# Editing a nanobody at a helical face of YgiN

The starting design is a 126-residue nanobody that sits against a mostly helical face of the quinol monooxygenase YgiN from Hyphomicrobiales. All structures here are computed, and every effect on binding is a prediction drawn from them, not a measurement.

Target sequence: MIIVTGHLRVAPDAIEALRPAAKRTLEATRQEKGCILYAFAEDLIDPGLIRIVERWEDWPSLEAHGKAPHMDAWRADLKNVEIIDREVIAHGAGEERIL

Starting design: EVQLVESGGGLVQAGGSLRLFCAASGFTFDDYGMAWLRQAPGKRREWVADIDSGGIAYYADSVKDRFTISRDNAKNTVSLQMNSLKPEDTAIYFCARVNPFAYDIPPGSVDAYDYWGQGTQVTVSS

In silico complex, binder last:
């Protein structure tokens, strides 16, 4: 299992402009083979900070995601917004424990 | 090994046309977005155009309506038709492959691309 965590920081007033594109991307990605979890979430107390959480079955599934046509569309939609800061990191999952 | 090889650059008069080609090898070409970027002397690398794996094209405002990016998946090539050329189009033109892991990076950032060609010089004289 692959875990992806990260963030995108945009101007706080840019979030509403991104929301339709983010919704299309989320809905399409959640139908992909090997997608377990795919979420963008607004930080509760830091306006303009978008938290990213993903789980994928394997590395080939994550690579196929990056090549998907809806991800090309998402990258193009991001051209209309200034990305102030970005960090997205993928890890191979270790031992899993239910908490 | 991924390789991108540009060709078709040269000297052309203002108002003229030129077509660039990029031959791709070492990967499944049909699965990737491709791009053209350019770098004029003393300037940062500037985005020109992207074409996604489905053939949808995106352009920088400065070249929109003058340049056309296209791909031929049977020949593993991407091309750039440049019309109505201006002296400010003078640059080294680079072919690049869209990085599949850079899915939250907009076109034009260097980090949006994982492989680059060596470039071909385009010089537009007045």
């Amino acid at each position: 299992m692959i875990i992806v965590t990260g963030h995108l920081r945009v101007a706080p007033d840019a979030i509403e402009a991104l929301r339709p594109a983010a919704k299309r991307t989320l809905e399409a990605t959640r139908q992909e083979k090997g997608c377990i979890l795919y979420a963008f979430a607004e930080d509760l107390i830091d306006p303009g900070l978008i938290r990213i959480v993903e789980r994928w079955e394997d590395w080939p599934s994550l690579e196929a995601h990056g090549k998907a046509p809806h991800m090309d569309a998402w990258r193009a939609d991001l051209k209309n917004v200034e990305i102030i800061d970005r960090e997205v990191i993928a890890h191979g999952a270790g031992e899993e424990r239910i908490l | 090994e991924v390789q991108l090889v540009e060709s078709g650059g040269g000297l052309v008069q203002a108002g003229g046309s030129l077509r660039l080609f990029c031959a791709a090898s070492g990967f499944t070409f049909d699965d990737y977005g491709m791009a053209w970027l350019r770098q004029a002397p003393g300037k940062r690398r500037e985005w020109v155009a992207d074409i996604d794996s489905g053939g949808i094209a995106y352009y920088a405002d400065s070249v929109k309506d003058r340049f056309t990016i296209s791909r031929d998946n049977a020949k593993n090539t991407v091309s750039l038709q440049m019309n109505s050329l201006k002296p400010e189009d003078t640059a080294i033109y680079f072919c690049a492959r869209v990085n599949p892991f850079a899915y939250d990076i907009p076109p034009g950032s260097v980090d949006a691309y994982d492989y680059w060609g060596q470039g071909t010089q385009v010089t537009v004289s007045s």

Numbering is sequential along each chain, with no antibody scheme. The binder's CDR3 makes most of the contact. Its P100 lies on target G66 and K67, its F101 on target L62 and E63, and its Y103 on target L62, H65 and M71. Binder D104 hydrogen-bonds to target W74 and touches the target strand residue L8. Binder I105 meets target R86, while binder P106 and P107 together cover target R75, A76, L78 and K79.

Outside CDR3, binder Y32 hydrogen-bonds to target K67. Binder W47, D52 and Y58 rest against target K79, D72 and A76, respectively. Each variant is built on the template, meaning the best design so far, and compared with it.

## The CDR3 aromatics and neighboring loops

Here's the deal with the Y103H, D104L, P106W variant: it is predicted to bind far worse. The edits shorten the ring on target L62, H65 and M71, remove the hydrogen-bond partner of target W74, and put a bulky indole where proline meets target L78 and K79. No reliable pose emerges, and the three effects cannot be separated.

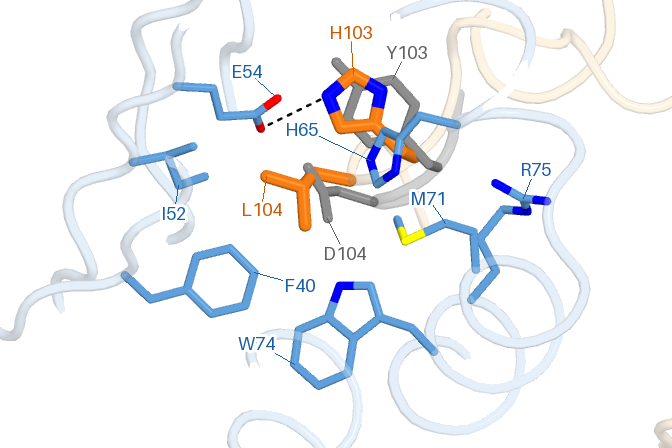
Y103H and D104L near target E54, H65, M71 and W74, with old side chains in gray, new ones in orange and target residues in blue. Throughout, dashed lines are the polar contacts of just the one model drawn; the text counts only contacts that most of the models share.

With F101H, predicted affinity for the target decreases. The template's phenylalanine lies against target L62 and E63, whereas the histidine variant cannot be placed with confidence. A smaller, more polar ring is probably a poorer cover for the leucine and the aliphatic part of the glutamate.

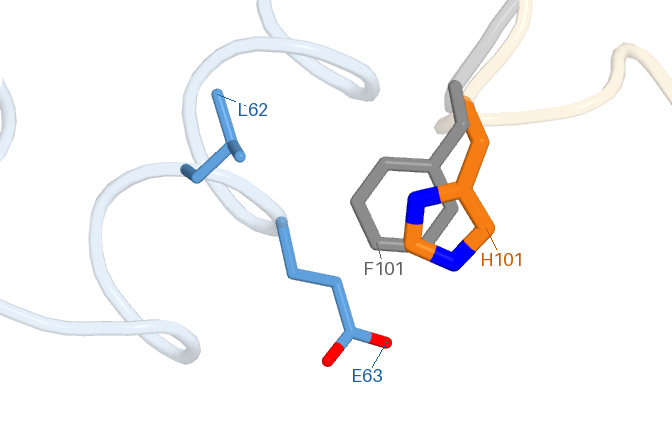
F101H beside target L62 and E63.

Predicted binding after G33W, D52G and Y58D: reduced. Binder G33 has no steady target contact and gains a large side chain. The other edits remove an acid beside target D72 and replace the ring on target A76 with a new acid. The pose is uncertain, and any relief of repulsion at target D72 seems to be outweighed.

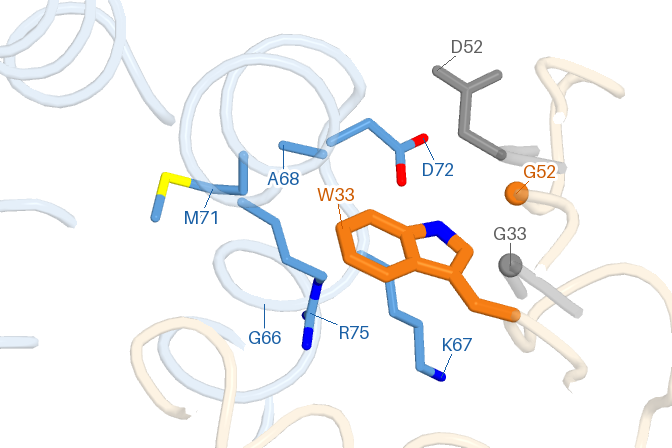
G33W and D52G near target K67, M71, D72 and R75.

## Where CDR3 meets the target's strands

A note on D104N: it greatly improves predicted affinity. Asparagine keeps the hydrogen bond to target W74 and no longer touches target L8, so added contact does not explain the gain. A likely reason is that a carboxylate is costly to strip of water among nonpolar side chains, while a neutral amide of similar shape makes the bond more cheaply. D104N joins the template.

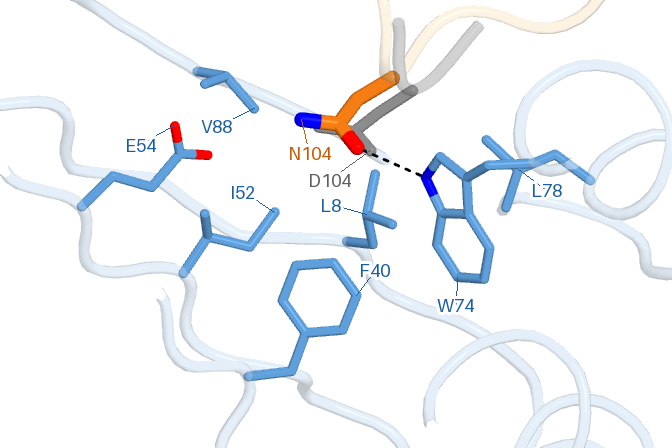
D104N among target L8, W74, L78 and V88.

I105L on the binder: modelled binding down against the template. Leucine still leans on target R86, but the backbone hydrogen bond from binder P107 to target K79 disappears. Moving the side chain's branch point may shift the loop enough to disturb that nearby bond.

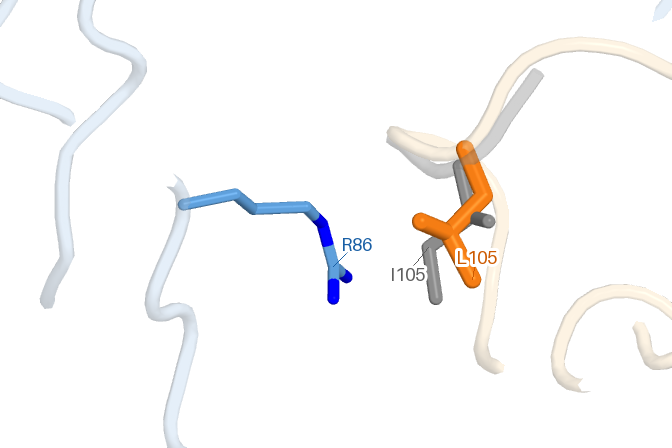
I105L against target R86.

Under D52S, N99Q and I105F, computed binding is severely impaired. Serine removes the acid facing target D72, glutamine lengthens a residue that only grazes target R75, and phenylalanine adds bulk at target R86. With no dependable pose, the contacts cannot say which edit does the damage.

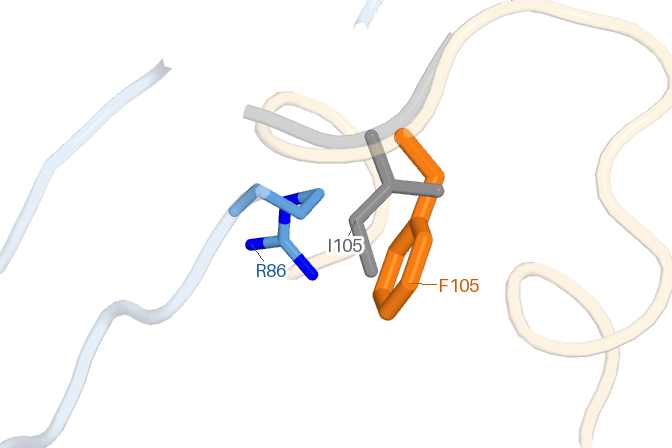
I105F next to target R86.

The D31L, I105L, D111S variant is predicted to bind much more weakly. In the template, binder D31 rests on target K67 and binder D111 just brushes target R86. The variant has no convincing placement. I105L is already unfavorable alone, and removing acids near basic target residues may add to the cost.

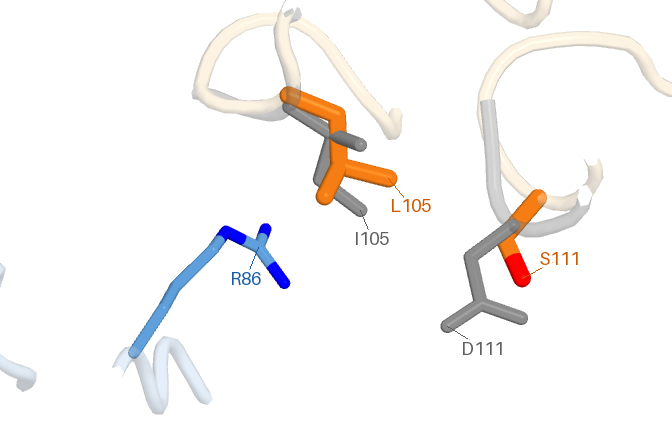
I105L and D111S around target R86.

In the event of D31G, F101L and I105L, affinity is expected to fall sharply. Alongside the repeated I105L, this variant gives up the side chain on target K67 and the aromatic ring on target L62 and E63. Its pose is unresolved. The result fits a preference for phenylalanine at binder position 101 but does not isolate it.

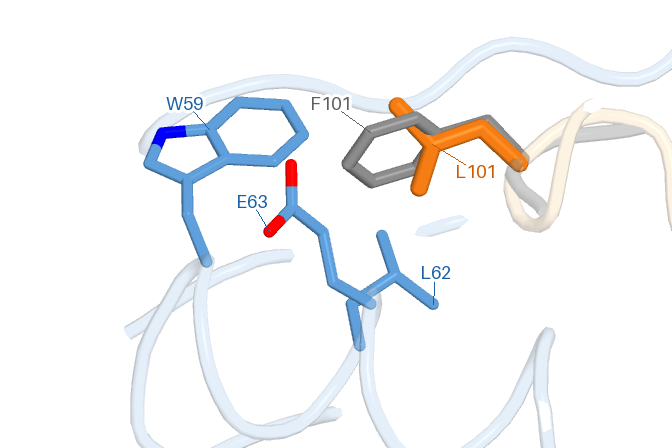
F101L near target W59, L62 and E63.

Predicted binding after D52T, V98F and I105D: improved. Binder T52 stays against target D72 without the like charge, and binder F98 lies on target R75, which valine hardly reaches. Binder D105 keeps the contact with target R86, adds a salt bridge to it, and makes a backbone hydrogen bond to target R75. Each change is chemically plausible, though this variant alone cannot divide the credit. All three enter the template, alongside N104.

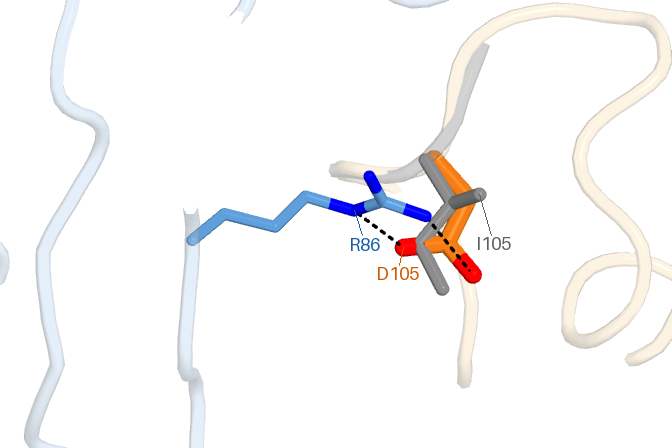
I105D facing target R86.

## The helical surface from target L62 to L78

A note on F98H, F101W and Y103R: together they greatly weaken predicted affinity. Binder H98 leaves target R75 to hydrogen-bond with target D72, and binder W101 adds target W59 to its contacts. In the current template, binder Y103 hydrogen-bonds to target E54 and nestles against target L62, H65, G66 and M71. Arginine there forms a salt bridge with target E54 but loses target L62 and G66.

Elsewhere, binder N104 shifts from target V88 to L8, binder S109 loses a hydrogen bond to target R86, and binder Y59 gains a backbone hydrogen bond to target K79. The new interactions apparently do not repay the loss of the original fit.

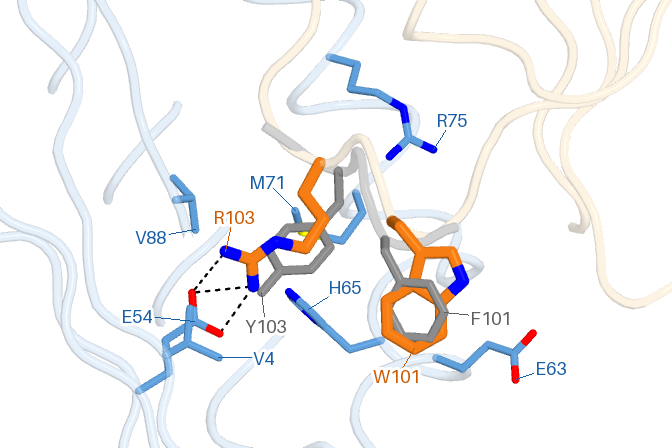
Y103R and F101W with target E54, E63, H65 and M71.

M34T, T52D and P100D on the binder: modelled binding far below the template's. Binder M34 makes no stable target contact, so its edit may act through the nanobody's own fold. The two aspartates go in beside target acids, one at D72 and the other at E63. Repulsion is a reasonable guess, but there is no trustworthy pose to check it against.

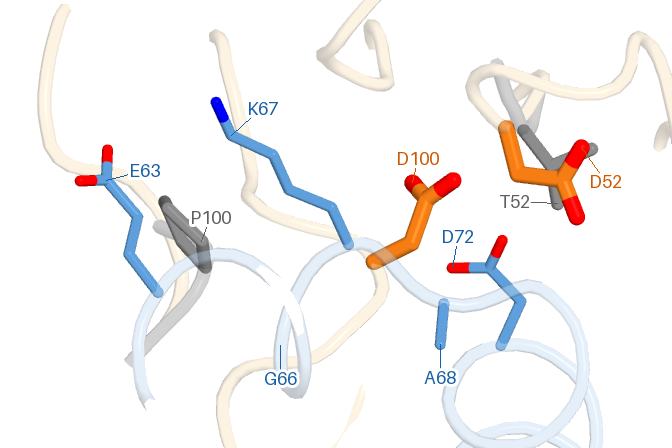
P100D and T52D laid onto the earlier design's pose, near target E63, K67 and D72.

Under P100E alone, computed binding is badly impaired, and the complex has no well-defined pose. The template's proline fits against target E63, G66 and K67 and restricts the loop's backbone. Glutamate could in principle pair with target K67, but it probably loses both the compact fit and the rigidity, while bringing a like charge toward target E63.

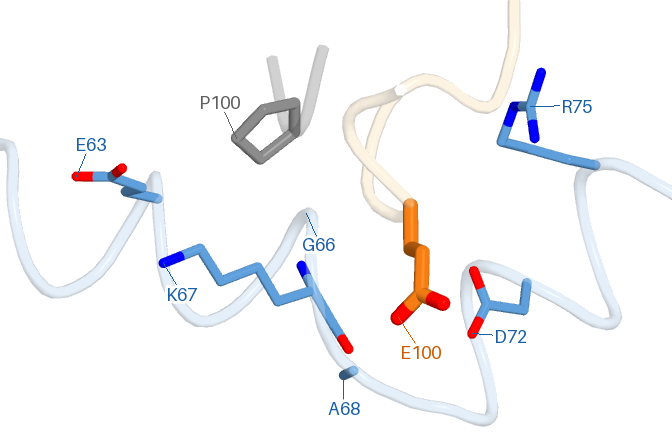
P100E laid onto the earlier design's pose, beside target E63, G66 and K67.

As for the Y58R, F98I, P100Y variant, it is predicted to bind far worse. It removes the aromatic rings on target A76 and R75 and puts a large one in place of the proline over target G66. No credible pose results. Losing proline may again matter, though the other edits could contribute.

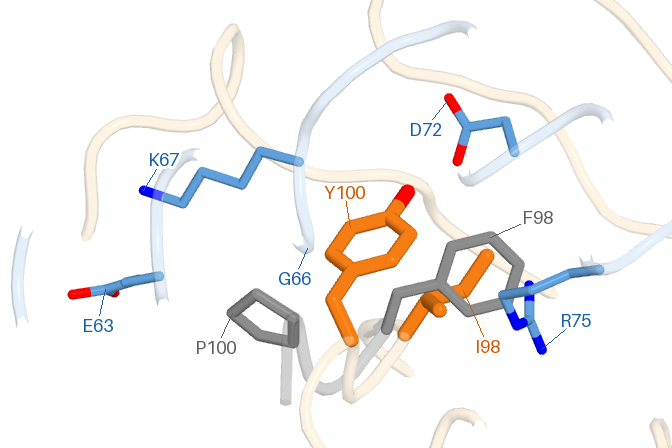
P100Y and F98I laid onto the earlier design's pose, with target E63, G66, K67 and R75.

With Y32F, F98A and P106L, affinity is expected to drop steeply. Binder Y32 loses the hydroxyl that, in this template, bonds to target E63. Alanine takes away the ring on target R75, and leucine replaces the proline on target L78, perhaps loosening the loop. The placement is too uncertain to tell these effects apart.

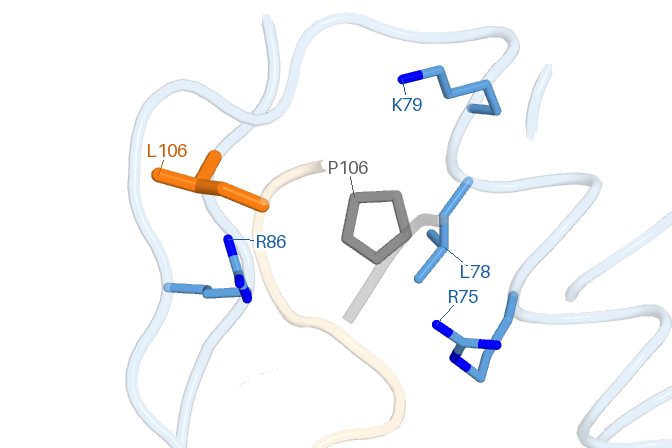
P106L laid onto the earlier design's pose, near target R75, L78 and K79.

## CDR3 at target R86, R75 and E54

Predicted binding after D105I: reduced. This reversion keeps binder T52 and F98, so it isolates position 105. Isoleucine still touches target R86 but loses the salt bridge and the backbone hydrogen bond to target R75, and binder N104 slips off target V88. Binder D111 now pairs with target R86 and binder P106 reaches target I83, evidently without making up the difference. The aspartate appears to help in its own right, and it stays.

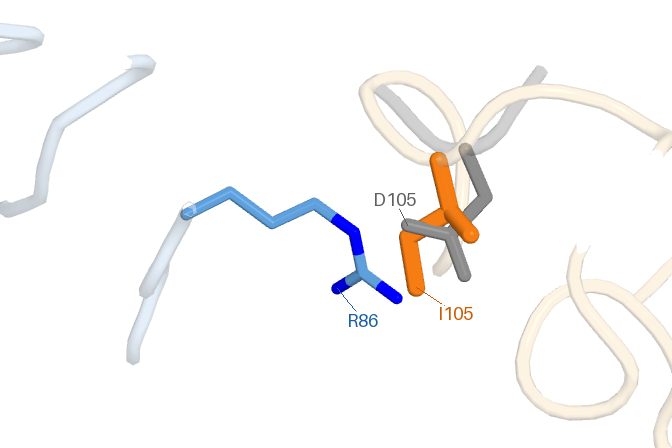
D105I beside target R86.

A note on P107I: it improves predicted affinity. Isoleucine covers target R75, A76 and K79 as proline does, but the backbone hydrogen bond to target K79 gives way to one between the binder's main chain and that of target R75. Unlike proline, isoleucine has a backbone NH to donate, which may explain the gain. I107 is carried into the template.

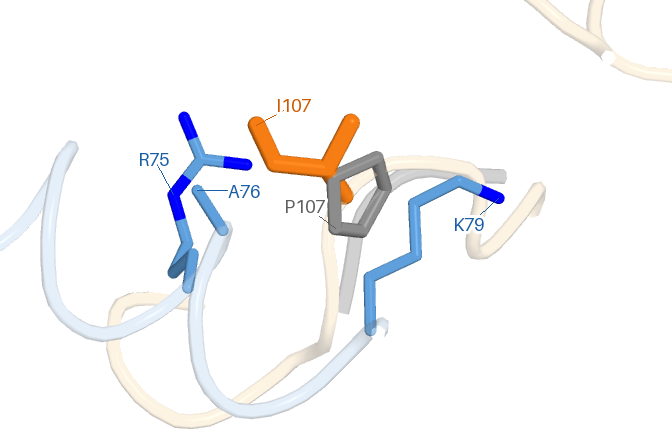
P107I against target R75, A76 and K79.

Y103Q on the binder: modelled binding down against the template. Glutamine stays on target H65 and G66 and hydrogen-bonds to the backbone of target L62. It loses the bond to target E54 and the packing against target E54, L62 and M71. Tyrosine probably suits this site because its ring fills the space while its hydroxyl reaches the acid.

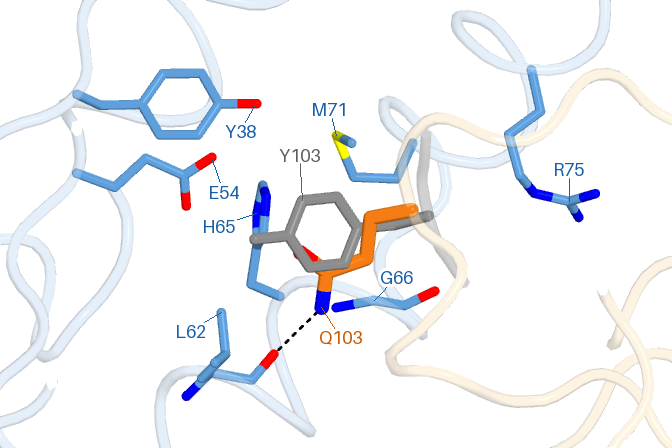
Y103Q among target E54, L62, H65, G66 and M71.

## The whole interface

The best design overall is the template completed by P107I. It carries D52T, V98F, D104N, I105D and P107I, has a confidently modelled interface, and is predicted to bind far better than the start.

Final design: EVQLVESGGGLVQAGGSLRLFCAASGFTFDDYGMAWLRQAPGKRREWVADITSGGIAYYADSVKDRFTISRDNAKNTVSLQMNSLKPEDTAIYFCARFNPFAYNDPIGSVDAYDYWGQGTQVTVSS

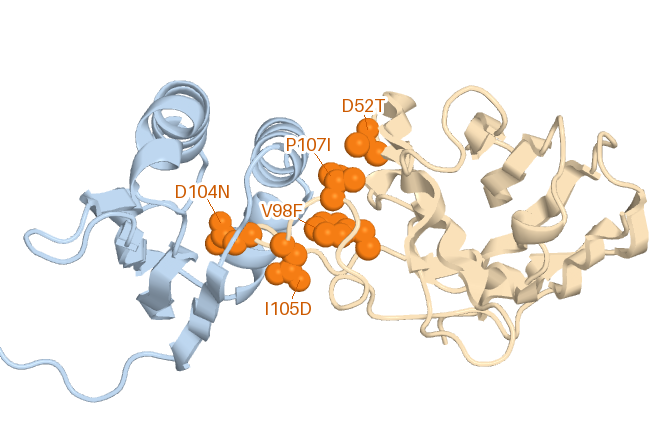
The final complex, with the target in pale blue, the binder in pale orange and the side chains that differ from the start as orange spheres.

The predictions favor an interface carried by binder CDR3 positions 100, 101 and 103 to 107. On the first helix they favor compact, rigid P100 over target G66, nonpolar F101 on target L62, and Y103 lying along the helix while bonding to target E54. Single edits also support a neutral amide at binder 104 for target W74, an acid at binder 105 for target R86, and a hydrophobic residue with a free backbone NH at binder 107.

Support is less direct for neutral T52 beside target D72, aromatic F98 on target R75 and P106 on target L78, because these binder positions change only in combinations. The same holds for binder D31, Y32 and Y58, and the framework contact from binder W47 to target K79 is untested.

On the binder, the predictions argue against an acid at 100 or 104, histidine at 101, glutamine at 103, and leucine or isoleucine at 105. They also suggest that a new hydrogen bond or salt bridge is a poor trade here when it costs a well-fitted aromatic ring.